Researcher: The surface in question is a patch of helices and loops, mixing greasy and acidic side chains, on an HNH endonuclease signature motif containing protein from Rhodococcus. The binder is a nanobody, and both chains are numbered sequentially.

Target: MTRISTVEDRFFDKLSESSTGCWRWIARRDRDGYGQFRVNRRTVVAHRWAYEFLVGEIPEGLVLDHLCRERSCVNPFHLDPVTVAENVRRAQRPDLLTHCANRHPWTPESLYLPPRGGRVCRLCNRRRRGRQAAPS

Starting nanobody: QVQLVESGGGLVRPGGSLRLSCAASGSIISNYDVGWYRQAPGKQRELVARITMYGGIEYADSVKGRFTISRDNAKNAVYLQMNSLKPEDTAVYYCNAIYLGSPGERYWGQGTQVTVSS

A model of the two together, with the target as the first chain:
Amino acid sequence: MTRISTVEDRFFDKLSESSTGCWRWIARRDRDGYGQFRVNRRTVVAHRWAYEFLVGEIPEGLVLDHLCRERSCVNPFHLDPVTVAENVRRAQRPDLLTHCANRHPWTPESLYLPPRGGRVCRLCNRRRRGRQAAPS
Amino acid sequence: QVQLVESGGGLVRPGGSLRLSCAASGSIISNYDVGWYRQAPGKQRELVARITMYGGIEYADSVKGRFTISRDNAKNAVYLQMNSLKPEDTAVYYCNAIYLGSPGERYWGQGTQVTVSS
Repeated sequence: MTRISTVEDRFFDKLSESSTGCWRWIARRDRDGYGQFRVNRRTVVAHRWAYEFLVGEIPEGLVLDHLCRERSCVNPFHLDPVTVAENVRRAQRPDLLTHCANRHPWTPESLYLPPRGGRVCRLCNRRRRGRQAAPS
Repeated sequence: QVQLVESGGGLVRPGGSLRLSCAASGSIISNYDVGWYRQAPGKQRELVARITMYGGIEYADSVKGRFTISRDNAKNAVYLQMNSLKPEDTAVYYCNAIYLGSPGERYWGQGTQVTVSS
């Protein structure tokens, strides 16, 4: 069978999976360590392209937090769209790959994957929603 | 290891409809991003529609409003409903699955021919 080559085939050819589950970009990176990917004669940021292709649109005003803290990682499970304020708060939690922000482990019962991407903890989300209703 | 089998292709007149099926075995299809691609003779393969494991859906501009992708977890399958078919939709249609947990787990079906002709 003749191999069918797509943009995503070129994308997957430019990464190497690490023992921690990161998809490390092994092609050209910018000076900040982020991967660069060429699509339709344009250079795009590889992890943003990967997220939009494999998960969905990045909501306006949000940034992608690398939960693994590896700038060259393009694994969408290691990327979470968050506000800048939340990104700063999360810098103190290296365990977010395995647990939510309130230390509930990601399990089939706790993990919800909304259509717009990211991760929602069903246990944390219910309690957080109650707290947010209080503070005014 | 997921195995994908496409079905539902065939010959149809312009304006007609077909429903393609991508049946999965060996793994649960809802754990994958699934897409329909097509390749006409002499042309590059192009994305037609995708449904992510998050439930996000994307269509190529050329098929928006005419094609609908859906997933049926009970039947472990993904479907492409193709309405208002045009001769330019003639192609081999391929199902593709990408496992987000491992970049080496990308799978293709064998393809199903769709021919739109008077």

Modeller: All structures and effects here are computed predictions, not measurements. Each step is compared with the parent sequence, the best design so far. The starting nanobody has no reliable docking position.

Researcher: What does leucine 100 to glycine do in CDR3?

Modeller: Predicted affinity decreases. Neither version docks convincingly, so contacts cannot explain why.

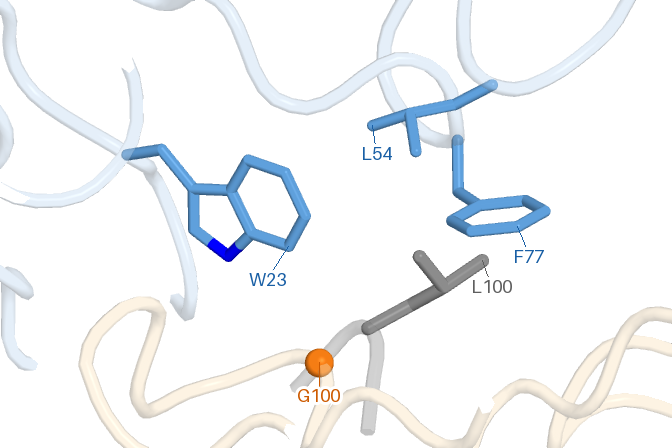
Leucine 100 to glycine near target Trp23, Leu54 and Phe77, with the old side chain gray, the new orange and target residues blue. Dashes in these pictures mark polar contacts in a single prediction; only those that persist from model to model count as bonds in the text.

Researcher: And arginine 50 to lysine, in CDR2?

Modeller: The modelled interaction gets weaker. The charge is conserved, but the placement is still too uncertain to interpret. Arg50 stays.

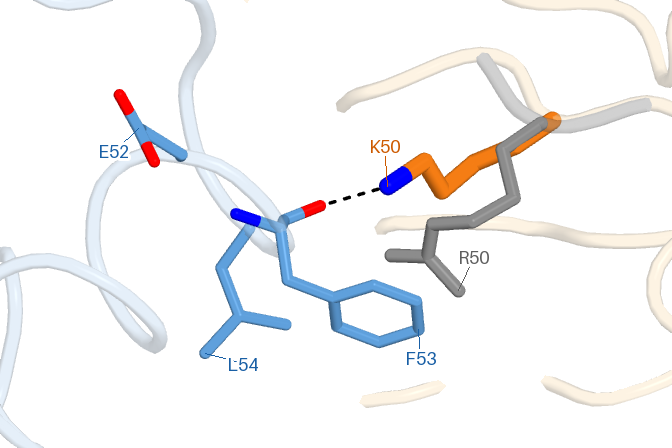
Arginine 50 to lysine near target Glu52, Phe53 and Leu54.

Researcher: Glycine 56 to serine, also in CDR2?

Modeller: That is predicted to be advantageous, and Ser56 enters the parent sequence. A defined complex appears, though the serine only grazes target Val55 and Gly56. It may help by restricting the loop's flexibility.

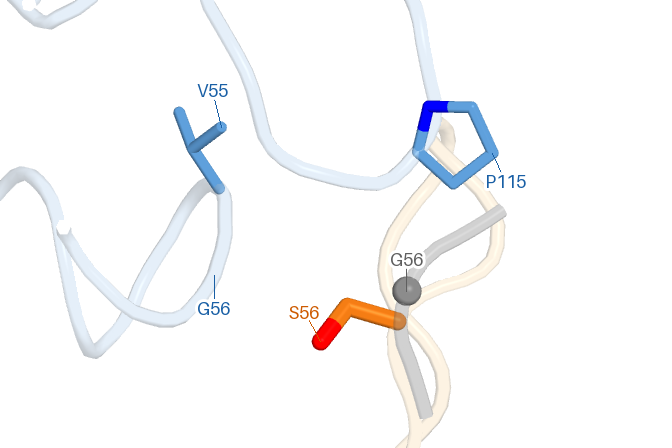
Glycine 56 to serine near target Val55, Gly56 and Pro115.

Researcher: What about aspartate 33 to leucine in CDR1, with proline 103 to isoleucine and arginine 106 to histidine in CDR3?

Modeller: Predicted affinity decreases sharply, and reliable docking is lost. In the parent sequence, Asp33 rests on target Leu54, and Pro103 on target Phe12, Leu15, Glu17 and Trp23. Arg106 forms a salt bridge with target Asp9 and lies against Phe12. Any of the mutations could be responsible.

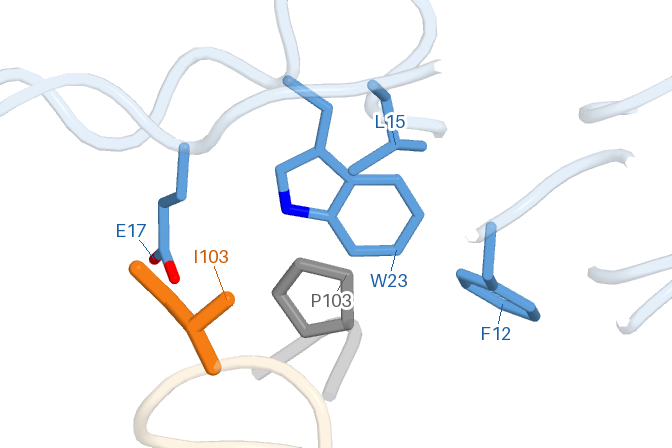
Proline 103 to isoleucine, overlaid on the earlier pose, near target Phe12, Leu15, Glu17 and Trp23.

Researcher: Tyrosine 54 to phenylalanine, in CDR2?

Modeller: This variant is predicted to bind more tightly, so we keep it. The ring stays on target Val55 and trades target Leu113 for Phe77. Shedding the hydroxyl plausibly suits those nonpolar neighbours.

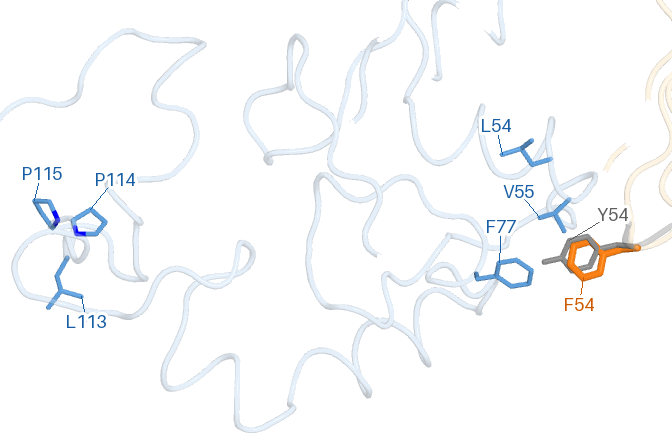
Tyrosine 54 to phenylalanine near target Val55, Phe77 and Leu113.

Researcher: Nearby, threonine 52 to leucine?

Modeller: The modelled interaction gets much weaker, with no dependable placement. Thr52 sits against target Leu54 and Val55 and hydrogen bonds to the Val55 backbone. Leucine lacks the hydroxyl and probably crowds the spot.

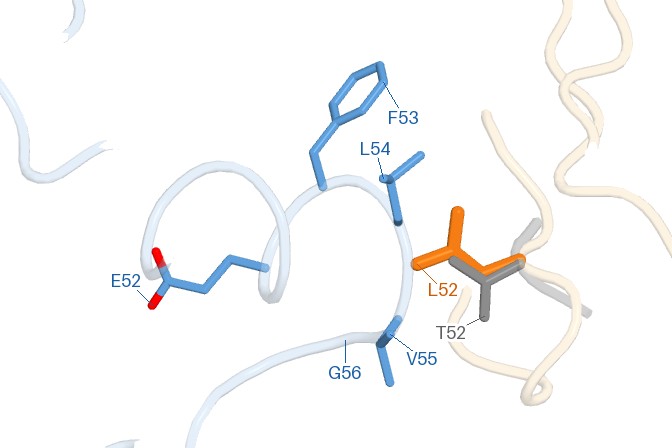
Threonine 52 to leucine, overlaid on the earlier pose, near target Leu54 and Val55.

Researcher: Methionine 53 to tyrosine in CDR2, plus serine 102 to phenylalanine and arginine 106 to asparagine in CDR3?

Modeller: Together they are predicted to be very damaging, and the complex becomes uncertain. Met53 has no consistent partner, and Ser102 only brushes target Glu17. Losing Arg106's salt bridge could matter, but so could adding bulky rings.

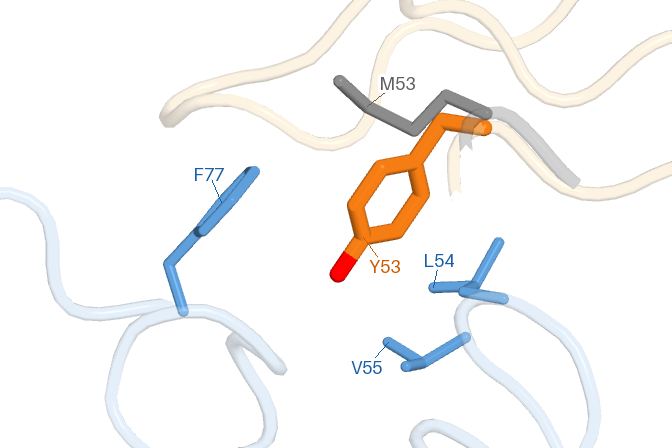
Methionine 53 to tyrosine, overlaid on the earlier pose, near target Leu54, Val55 and Phe77.

Researcher: Back in CDR3, leucine 100 to valine?

Modeller: Predicted affinity decreases steeply, and docking becomes unreliable. Leu100 nestles against target Leu54 and Phe77. Valine, like glycine earlier, may be too short to reach them.

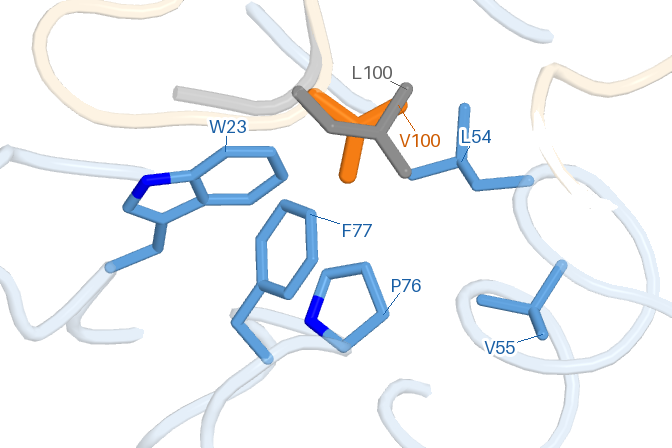
Leucine 100 to valine, overlaid on the earlier pose, near target Leu54 and Phe77.

Researcher: Arginine 50 to methionine, phenylalanine 54 to tyrosine and proline 103 to leucine?

Modeller: This design is predicted to bind far more weakly, with no settled position. Arg50 lies against target Phe53 and hydrogen bonds to its backbone, which methionine's side chain cannot readily do. The set also undoes the gain at binder position 54 and replaces the well-packed Pro103, so the cause is unresolved.

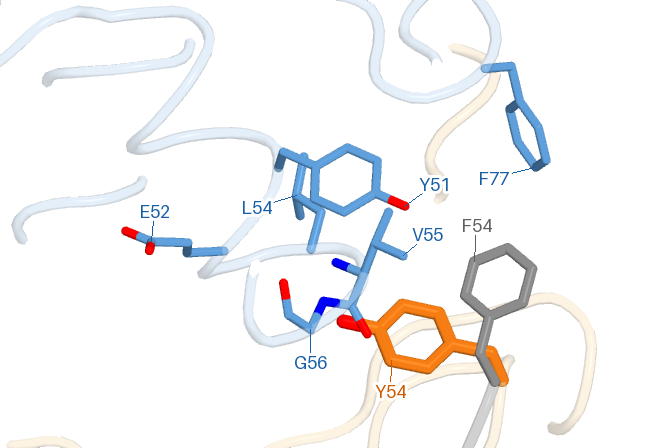
Phenylalanine 54 to tyrosine, overlaid on the earlier pose, near target Val55 and Phe77.

Researcher: Aspartate 33 to asparagine, in CDR1?

Modeller: Predicted affinity increases greatly, and Asn33 is carried forward. Aspartate merely rests on target Leu54, whereas asparagine hydrogen bonds to its backbone. The amide can donate a hydrogen bond, and it probably also avoids burying a charge beside a greasy residue. Binder Tyr99 picks up contact with target Glu109 too.

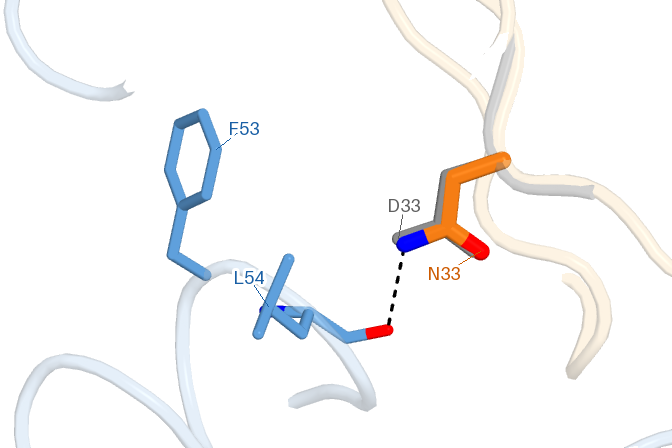
Aspartate 33 to asparagine, with the old binder overlaid on the new pose, near target Phe53 and Leu54.

Researcher: Isoleucine 98 to arginine, in CDR3?

Modeller: The prediction is for much weaker binding, without a credible complex. Ile98 presses on target Phe12. Despite acidic target residues nearby, this spot seems to prefer compact hydrophobic packing to a long, charged chain.

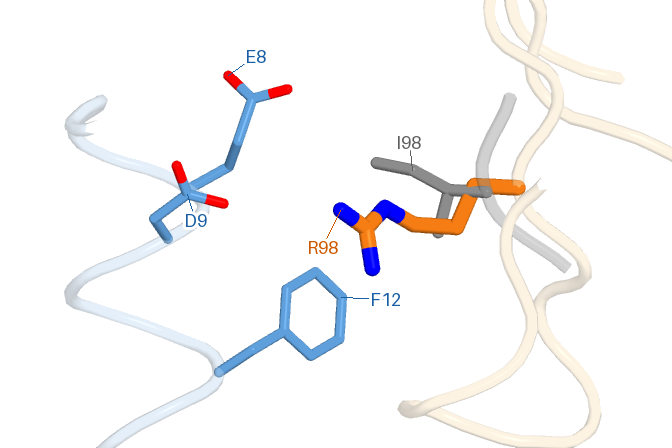
Isoleucine 98 to arginine near target Glu8, Asp9 and Phe12.

Researcher: Glycine 104 to proline, further along that loop?

Modeller: It is predicted to be tolerated, with about the same affinity, and the parent sequence stands. Glycine has no lasting contact, while proline settles on target Phe12 and Trp23. Binder Gly101 and Ser102 gain hydrogen bonds to target Trp23 and Gly21, and framework Arg45 meets target Thr6. But Pro103 leaves target Phe12, Leu15 and Trp23, so the gains and losses may cancel.

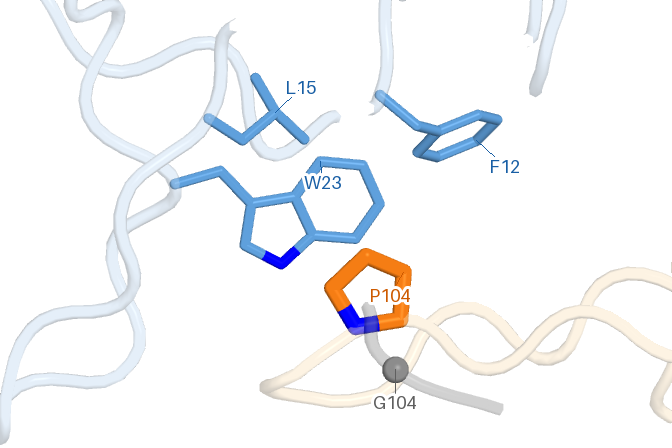
Glycine 104 to proline, with the old binder overlaid on the new pose, near target Phe12, Leu15 and Trp23.

Researcher: And glycine 104 to proline with methionine 53 to isoleucine and glutamate 58 to lysine, both in CDR2?

Modeller: The modelled interaction gets stronger, and all three are kept. Pro104 again displaces Pro103 from target Phe12 and Trp23. Met53, by now resting on target Pro108, gives way to an isoleucine that skims Phe77. Glu58 just touches target Phe53, while Lys58 has no regular partner. Arg50 adds a hydrogen bond to the target's Glu52 backbone. Proline alone is neutral, so the CDR2 mutations probably contribute, though neither can be singled out.

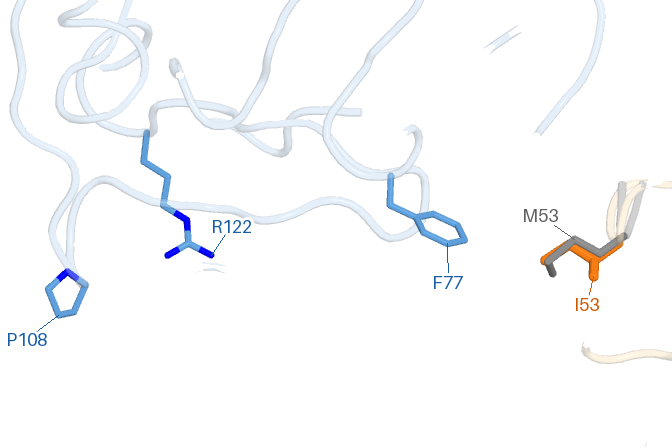
Methionine 53 to isoleucine near target Phe77, Pro108 and Arg122.

Researcher: Isoleucine 53 to valine, isoleucine 98 to leucine and glycine 101 to alanine?

Modeller: Predicted affinity decreases, so none is retained. Val53 loses the light touch on target Phe77, while Leu98 still meets target Phe12 and Ala101 keeps the backbone hydrogen bond to Trp23. Lys58 gains contact with target Phe53, but framework Tyr37 loses its hydrogen bond to target Glu8. That loss may matter, but cannot be traced to one mutation.

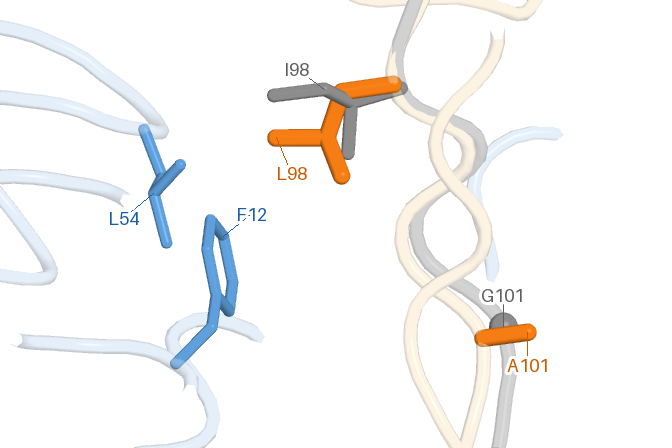
Isoleucine 98 to leucine and glycine 101 to alanine, with the old binder overlaid on the new pose, near target Phe12 and Leu54.

Researcher: Arginine 50 to glutamine?

Modeller: Predicted affinity is essentially unchanged, and Arg50 remains. Glutamine keeps the packing and backbone hydrogen bond with target Phe53 but drops the bond to Glu52, while binder Ile98 now also reaches Phe53. Since lysine fares worse in the starting design, hydrogen-bond geometry may matter more here than charge.

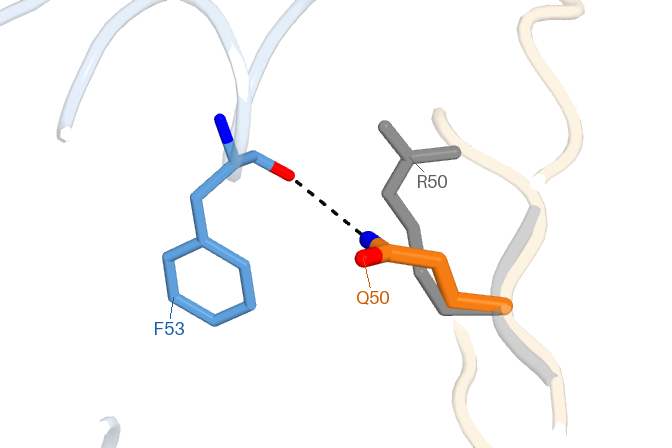
Arginine 50 to glutamine, with the old binder overlaid on the new pose, near target Phe53.

Researcher: Arginine 50 to aspartate, threonine 52 to tyrosine and isoleucine 98 to phenylalanine?

Modeller: The combination is predicted to be severely damaging, leaving no trustworthy placement. Aspartate cannot donate Arg50's hydrogen bonds, and the rings may crowd the spaces Thr52 and Ile98 fill against target Val55 and Phe12. Their separate effects are unknown.

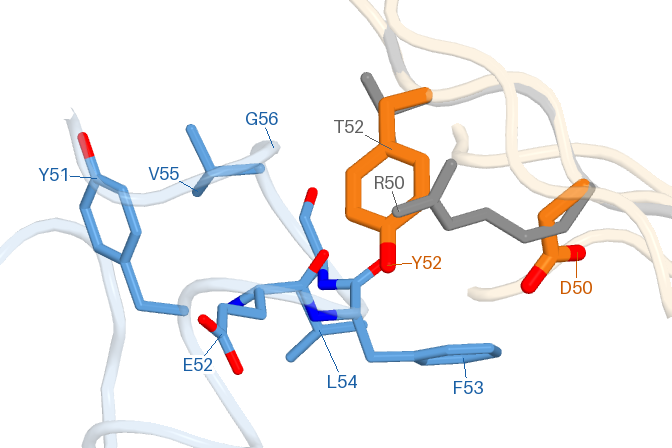
Threonine 52 to tyrosine and arginine 50 to aspartate, overlaid on the earlier pose, near target Glu52, Phe53, Leu54 and Val55.

Researcher: Arginine 106 to glutamine?

Modeller: That is predicted to bind more weakly. Contact with target Phe12 survives and binder Trp108 gains target Thr6, but the salt bridge to target Asp9 becomes a neutral hydrogen bond. The charge pairing appears to count, so Arg106 stays.

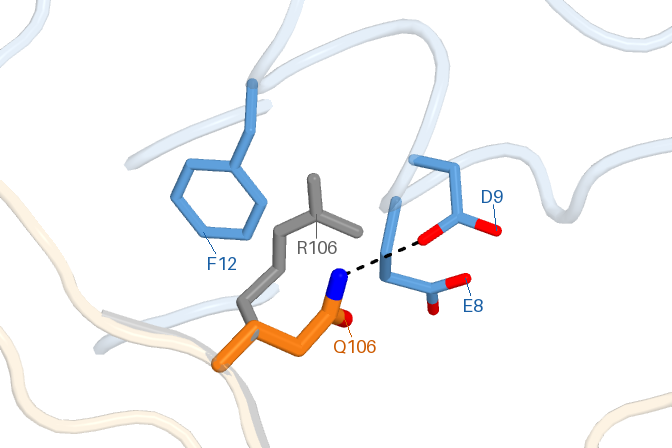
Arginine 106 to glutamine, with the old binder overlaid on the new pose, near target Glu8, Asp9 and Phe12.

Researcher: Which design is best overall?

Modeller: The one carrying Asn33, Ile53, Phe54, Ser56, Lys58 and Pro104. It has a confidently modelled interface and is predicted to bind far more tightly than the start.

Final nanobody: QVQLVESGGGLVRPGGSLRLSCAASGSIISNYNVGWYRQAPGKQRELVARITIFGSIKYADSVKGRFTISRDNAKNAVYLQMNSLKPEDTAVYYCNAIYLGSPPERYWGQGTQVTVSS

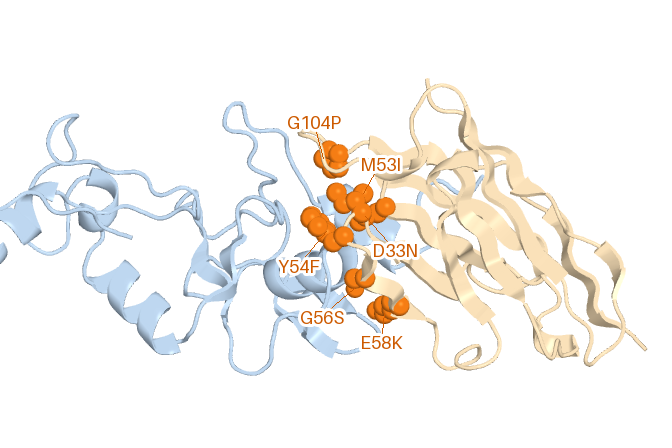
The final complex, with the target pale blue, the binder pale orange and side chains that differ from the start as orange spheres.

Researcher: What does this target want from a binder?

Modeller: The predictions favor hydrogen bonds to the target backbone from Glu52 to Val55, supplied by a neutral amide at binder position 33, a small threonine at 52, and arginine or glutamine at 50. They favor hydrophobic packing alongside: binder Phe54 and Leu100 against target Phe77, Ile98 on Phe12, and a proline covering Phe12 and Trp23. Binder Arg106 pairs with target Asp9, framework Tyr37 bonds to Glu8, and Ser56 is preferred to glycine.

They disfavor a charge at binder positions 33 or 98, lysine at 50, extra bulk at 52, a hydroxyl on the ring at 54, a shorter side chain at 100, and losing the positive charge at 106.